The starting design was an 82-residue helical minibinder directed at subunit IIA of a PTS sugar transporter from Liquorilactobacillus.

Target sequence: MTRLFSLNHIFLNQNLVTKDQVFRYLAQKAVELSLGEDDKLIFDAFQQRELQSSTGMQNGIAMPHAISADILQPGVIYISLSKSINDWVTFDDTKVNKVVALLAPKDEVKQHLETLSEFASSLIDDEKRQSLDKCKTASEVFNLLKLGGD

Starting binder sequence: DKLKKIRKKILEMSEEDQFLLFLYVQFLLKAENTGDEEGYEKAKEVAEMASEDAREVVEEIEELDNDELAVVYYTLSFLLFQ

Structure prediction before any mutation:
């Protein structure tokens, strides 16, 4: 399996101001990263998932996901936002400023549950989240997240 | 690792039980973060609808702190929705 998370999956200080702008950006980057071929269909997959229930989590984090036949390769995309956005409902009423997106082909859902849970677990640590706020490079973010890939 | 064990048990459940757990955890998170007492009652009602095997996992979930509960919620969300 190709690495789910790499330096070119990290996009810092993005000026995206709505949840749908984030989904559009994610879809465009997914095509650029060869995770899928049709950004409109990938955008629709993010929207359809979000309509079921918000993918906002806690502590300024959202974890949207697109699991669809339109995804050809699994991947994780990290986005930090230059300003927190208000239209992503979270469980603790924090405003989202970090986005950790999972994209996966439909038949690979179970294969990625451990990786997804590890991303969520790494963000539980307050000190790690505060350190992410100080990161200026993709390399710094990548090193802090230390995914199970060693 | 308690979360890894819970995740494994969730994967072995029916989709119906997984969805009931998702609603259960969702109600708990809302109740804990907003103080909504009605949410705790709804979580209890959902737990009573689950199979015997799923109820064992409910007891394990009740021992989790708020951050761990959020991880379980996202795991179920990933599994159930596309």
């Amino acid at each position: 399996m190709t690495r789910l998370f790499s330096l070119n999956h990290i996009f810092l200080n993005q000026n995206l101001v709505t949840k749908d702008q984030v989904f559009r950006y994610l879809a465009q980057k997914a095509v650029e990263l060869s995770l899928g071929e049709d950004d409109k269909l990938i955008f629709d997959a993010f929207q359809q998932r979000e309509l079921q229930s918000s993918t906002g989590m806690q502590n300024g984090i959202a974890m949207p996901h697109a699991i669809s036949a339109d995804i050809l390769q699994p991947g994780v995309i990290y986005i930090s936002l230059s300003k927190s956005i208000n239209d992503w409902v979270t469980f603790d009423d924090t405003k989202v400023n970090k986005v950790v997106a999972l994209l996966a082909p439909k038949d690979e859902v179970k294969q990625h549950l451990e990786t997804l849970s590890e991303f969520a677990s790494s963000l539980i640590d307050d000190e790690k989240r505060q350190s992410l706020d100080k990161c200026k490079t993709a390399s710094e973010v990548f090193n802090l997240l230390k995914l199970g890939g060693d | 690792d308690k979360l890894k064990k819970i995740r494994k048990k969730i994967l072995e459940m029916s989709e119906e039980d997984q969805f009931l757990l998702f609603l259960y955890v969702q109600f708990l998170l809302k109740a804990e973060n907003t103080g909504d007492e009605e949410g705790y009652e709804k979580a209890k009602e959902v737990a009573e609808m689950a199979s015997e095997d799923a109820r064992e996992v409910v007891e394990e979930i009740e021992e989790l702190d708020n951050d761990e509960l959020a991880v379980v919620y996202y795991t179920l969300s990933f599994l159930l929705f596309q």

All structures and binding effects described here came from computation, and none was measured in a laboratory.

The binder laid its fifth helix across the target. Its Y74 and F78 sat against a largely hydrophobic surface that included target M63, H65, L113 and L116, while its V71 rested on target S117, A120 and I124. The binder's tail, F81 and Q82, reached target R49, Q52 and I67. On one flank, the first helix met target K110, L113 and E114. On the other, the second helix covered target F91. Each step was compared with the baseline, the best design up to that point.

The first step introduced E to Y at position 68, in the binder's fifth helix, and produced no real shift in predicted binding. The glutamate had only grazed target I124, whereas the tyrosine packed against it. Elsewhere, binder N66 lost its hydrogen bond to target Q58, and binder D67 came close to the similarly charged target D126. Any benefit from the ring may have been offset, and the baseline stood.

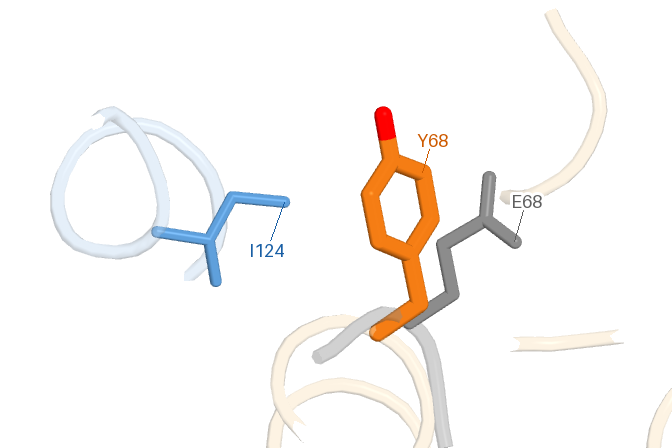
E to Y at binder position 68 beside target I124, with the old side chain in gray, the new one in orange and target residues in blue. Each close-up shows one of several predicted models, with close polar atoms joined by dashes; a bond that most other predictions lack is treated as absent in the text.

Following V to F at position 71, the modelled complex showed essentially unchanged binding. The valine had touched target S117, A120 and I124. The phenylalanine kept S117 but exchanged the two hydrophobic partners for E118. The site seemed to accommodate a ring without rewarding it, and valine stayed.

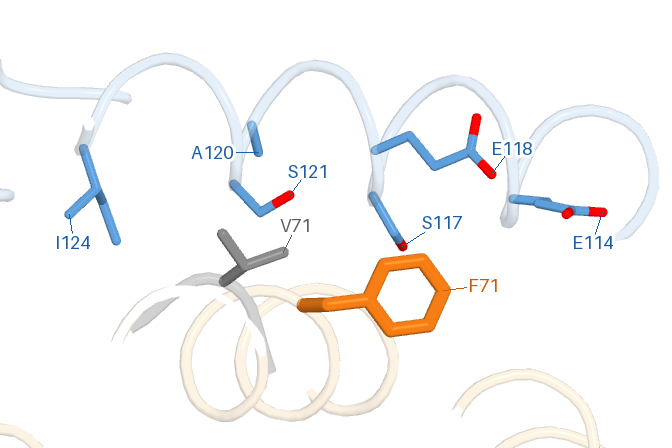
V to F at binder position 71, with target S117, E118, A120 and I124.

Where K to R was made at position 30, in the second helix, predicted affinity was preserved. The lysine had hardly reached target F91. The arginine packed on it, hydrogen-bonded to the backbone of target T90 and F91, and formed a salt bridge with target D93. These additions brought no clear gain, perhaps because polar groups at an interface edge give up comparable interactions with water. The substitution was not kept.

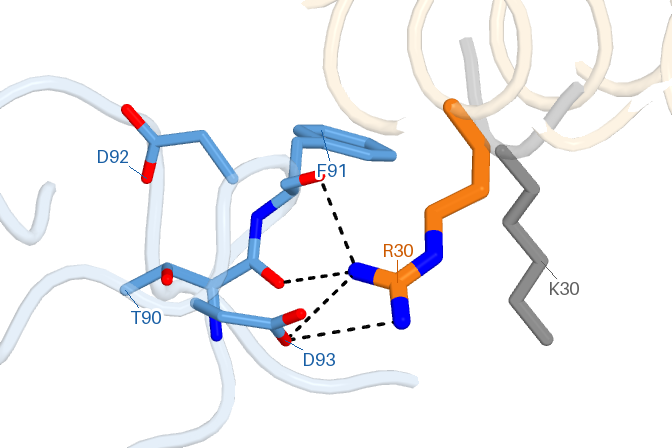
K to R at binder position 30, with target T90, F91, D92 and D93.

Introducing E to D at position 68 gave no appreciable change in computed binding. The shorter acid made no lasting contact with the target, and binder V71 drew away from target A120 and I124. With glutamate, tyrosine and aspartate all faring alike, position 68 appeared peripheral, and the starting design remained the baseline.

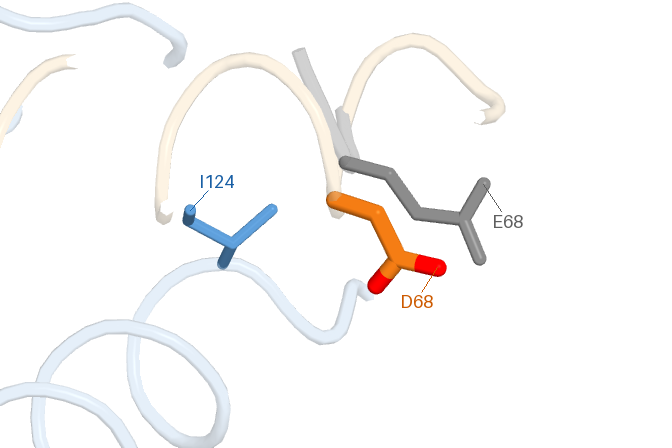
E to D at binder position 68, near target I124.

After R to Y at position 7 and V to T at position 71 were made together, the complex showed impaired binding in the prediction. In the first helix, R7 had lain across target L113, E114 and S117, while the tyrosine touched only S117, to which it hydrogen-bonded. T71 met target S117 and S121 but left A120 and I124, and binder T75 lost its own hydrogen bond to S117. Reduced hydrophobic coverage was a plausible cause, though neither substitution could be singled out. Both were dropped.

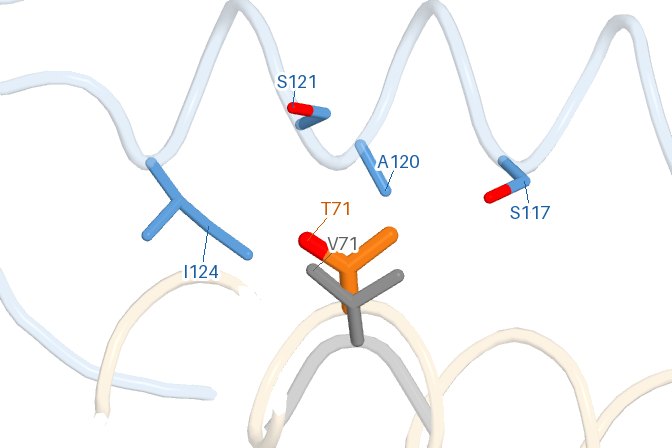
V to T at binder position 71, with target S117, A120, S121 and I124.

With D to N at position 67 and F to L at position 78, both in the fifth helix, expected affinity climbed sharply. Binder N67 retained the aspartate's hydrogen bond to target Q58 and its packing on I124, but shed a negative charge in the neighborhood of target D125 and D126. Binder F78 had touched target H65, I67, L102, V109, H112, L113 and L116, and the leucine kept only H65, L113 and L116. Binder F81 also gained a backbone hydrogen bond to target H65.

Removing the charge may have eased repulsion, and the smaller side chain may have let the helix settle more comfortably. The two effects were not separated, so the credit belonged to the pair, which became the new baseline.

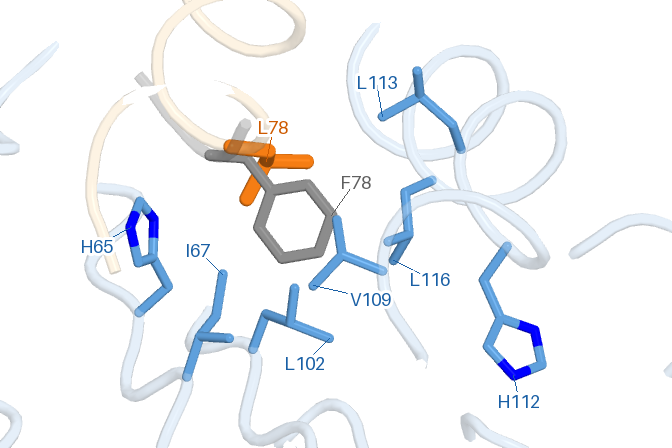
F to L at binder position 78, with target H65, I67, L102, V109, H112, L113 and L116.

The next step introduced N to V at position 67, and predicted binding did not move appreciably. The valine still packed on target I124 but could not hydrogen-bond to Q58, a role that neighboring binder N66 picked up. The amide at position 67 therefore seemed replaceable by a compact, uncharged alternative. Asparagine was retained.

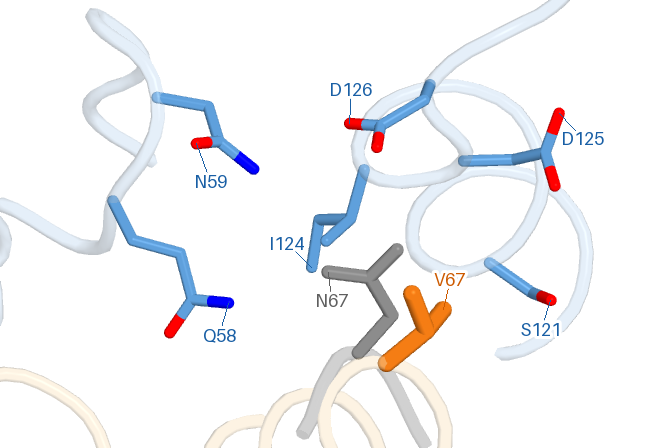
N to V at binder position 67, with target Q58, N59, I124, D125 and D126.

Following L to E at position 78, the complex showed severely impaired predicted binding. The leucine had nestled against target H65, L113 and L116, but the glutamate variant could not be placed reliably on the target, so its contacts were unknown. Burying a carboxylate among hydrophobic side chains is costly, which probably explained the result. The baseline kept its leucine.

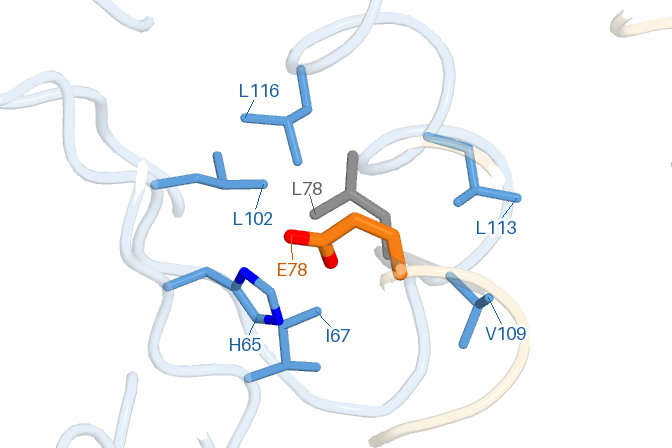
L to E at binder position 78, with target H65, I67, L102, V109, L113 and L116.

Where R to V was made at position 7, modelled affinity held about level. The valine kept the arginine's contact with target L113 and gave up E114 and S117, while binder L11 regained a contact with target K110. Binder T75 again lost its hydrogen bond to target S117, this time without an evident penalty. Neither that bond nor the arginine's charge looked essential, but the substitution offered no advantage and was set aside.

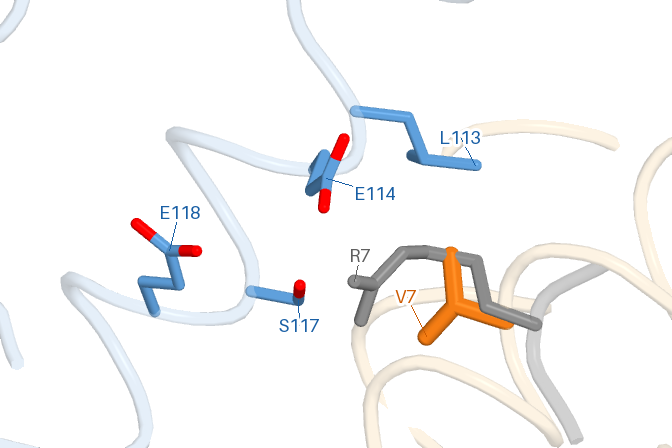
R to V at binder position 7, with target L113, E114, S117 and E118.

Introducing F to W at position 22, in the second helix, brought an improvement in predicted binding. The phenylalanine had only brushed target S53, and the tryptophan packed against it. The larger ring probably closed a gap beside this target loop, with no other contact changing. W22 was carried forward into the baseline.

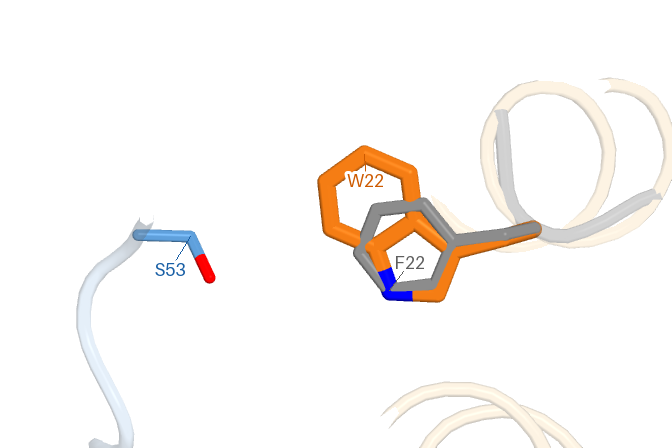
F to W at binder position 22, beside target S53.

Following A to W at position 70, in the fifth helix, the computed complex showed weaker binding. The alanine had been just within reach of target M57, Q58 and I124. The tryptophan packed on all of them and on M63 as well. The added contacts did not explain the decline, although so large a ring may have crowded the space beneath the main binding helix. Alanine stayed.

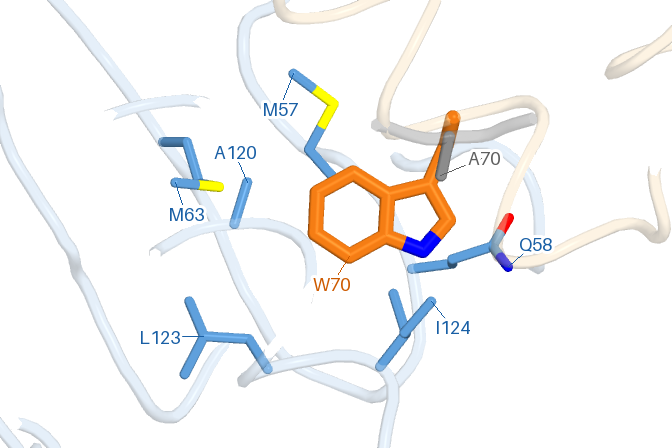
A to W at binder position 70, with target M57, Q58, M63 and I124.

Where F to G was made at position 81, in the tail, predicted affinity fell steeply. The phenylalanine had packed on target R49 and Q52 and made a backbone hydrogen bond to H65. The glycine kept only a faint touch on Q52. Binder Q82 left target I67 and binder W22 left target S53, and new contacts elsewhere did not compensate. The ring likely anchored a tail that glycine made more flexible, and the substitution was discarded.

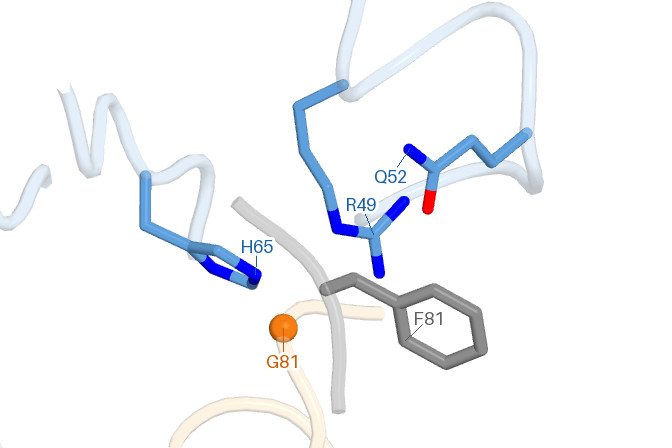
F to G at binder position 81, with target R49, Q52 and H65.

Introducing F to Q at the same position gave a decline in expected binding, though a smaller one than glycine had. The glutamine packed on target R49 and I67, but the Q52 contact and the backbone hydrogen bond to H65 were gone. A long polar side chain seemed to stand in only partly for a flat ring, which can lie well against an arginine. F81 remained in the baseline.

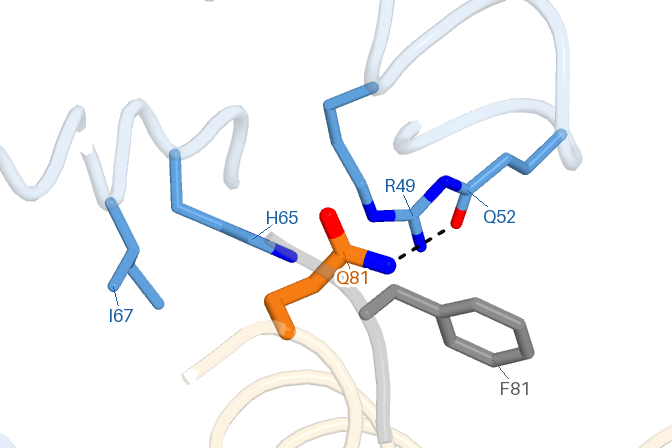
F to Q at binder position 81, with target R49, Q52, H65 and I67.

Following N to Y at position 33 together with L to Q at position 78, the complex showed much poorer predicted binding. At the second helix, Y33 preserved the asparagine's hydrogen bond to target Q58 and its packing on F91 and D92, although binder W22 and Q26 lost their holds on target S53 and F91, respectively. Binder Q78 hydrogen-bonded to target H65 but no longer reached L116. A polar group in this hydrophobic site was a reasonable suspect given the glutamate result, but the tyrosine could also have contributed. Neither was kept.

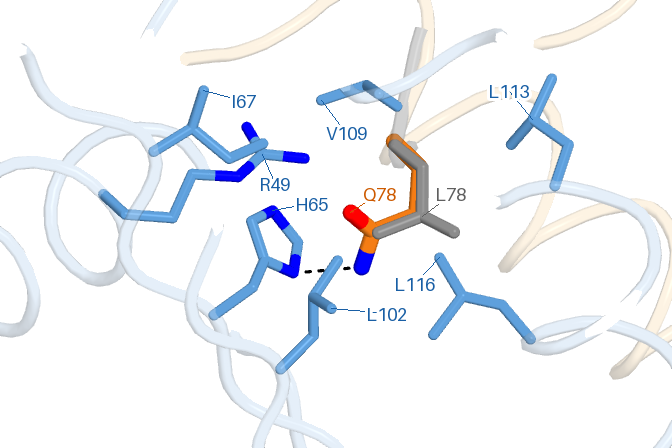
L to Q at binder position 78, with target H65, L102, V109, L113 and L116.

Where N to F at position 33 was combined with Y to F at position 74, computed affinity dropped markedly. F33 packed on target Q58, F91 and D92 but could not make the asparagine's hydrogen bond to Q58. F74 kept the tyrosine's contacts with target M63 and A120 and added H65, while binder F81 lost its backbone hydrogen bond to H65. The lost polar interactions may have mattered, but the blame could not be divided between the substitutions. The baseline was unchanged.

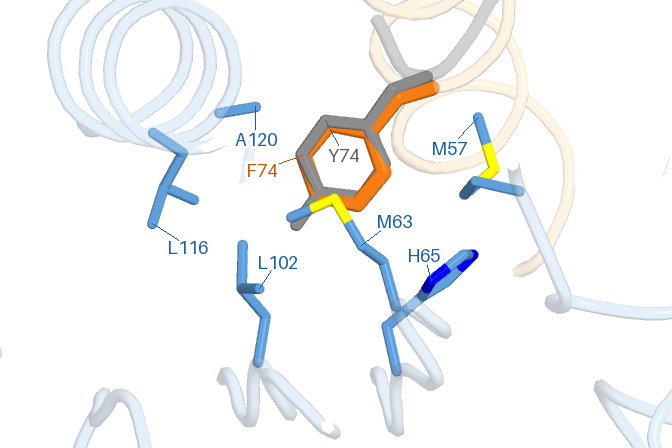
Y to F at binder position 74, with target M63, H65, L116 and A120.

Introducing N to F at position 67 along with Y to M at position 73 produced a large decline in predicted binding. Binder N67 had engaged target Q58 and I124, and binder Y73 had spanned target M57 and F91. The variant had no dependable modelled pose, which left the cause uncertain. Since valine had been tolerated at position 67, excess bulk there or the missing ring at position 73 seemed likelier than the loss of the amide alone. Both substitutions were dropped.

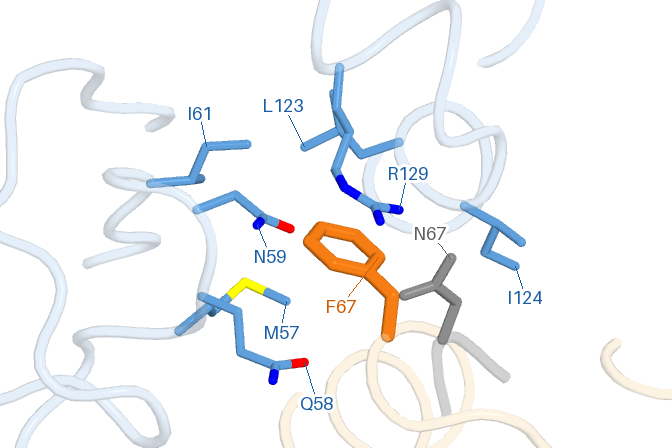
N to F at binder position 67, with target M57, Q58, N59 and I124.

Following L to A at position 78, the modelled complex showed greatly weakened binding. Where the leucine had packed on target H65, L113 and L116, the alanine only skimmed H65, I67, V109 and L113. Binder Y74 gained contacts with target M57 and L116, but binder K4 lost its salt bridge to target E114. A methyl group was probably too small to fill the site, and leucine was retained.

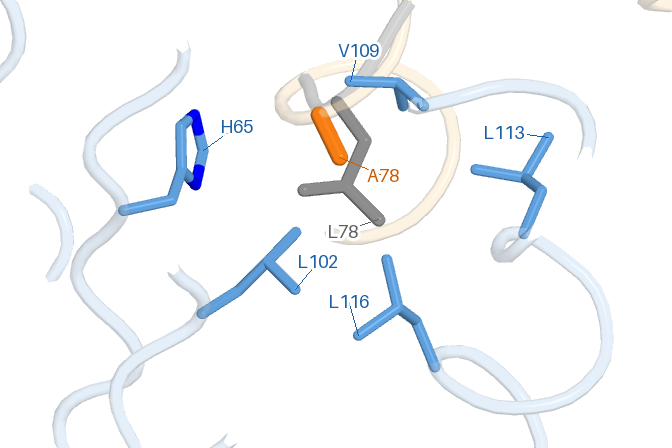
L to A at binder position 78, with target H65, L102, V109, L113 and L116.

The best design overall thus carried F to W at position 22, D to N at position 67 and F to L at position 78. It was predicted to bind far better than the starting design, and its interface was modelled with confidence.

Final binder sequence: DKLKKIRKKILEMSEEDQFLLWLYVQFLLKAENTGDEEGYEKAKEVAEMASEDAREVVEEIEELDNNELAVVYYTLSLLLFQ

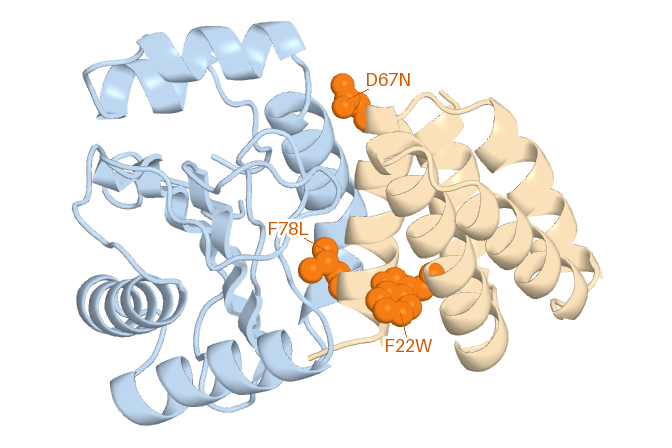
The final complex, with the target in pale blue, the binder in pale orange and the side chains that differ from the start as orange spheres.

The predictions favored a medium-sized hydrophobic side chain at binder position 78, against target H65, L113 and L116. Leucine served best, while alanine, glutamate and a pair containing glutamine fared much worse. They also favored phenylalanine at binder position 81, against target R49 and Q52, and tryptophan at position 22, against target S53. Binder position 67, beside target Q58 and I124, accepted a compact neutral residue, either asparagine or valine. Binder N33, Y73 and Y74 covered target Q58, F91, M57 and M63 and were best left in place, although the evidence came only from paired substitutions. Binder positions 7, 30, 68 and 71 tolerated the single substitutions tried without any gain. The predictions argued against burying charge or leaving a void at position 78, removing the ring at position 81, and replacing the small A70 with a bulky residue.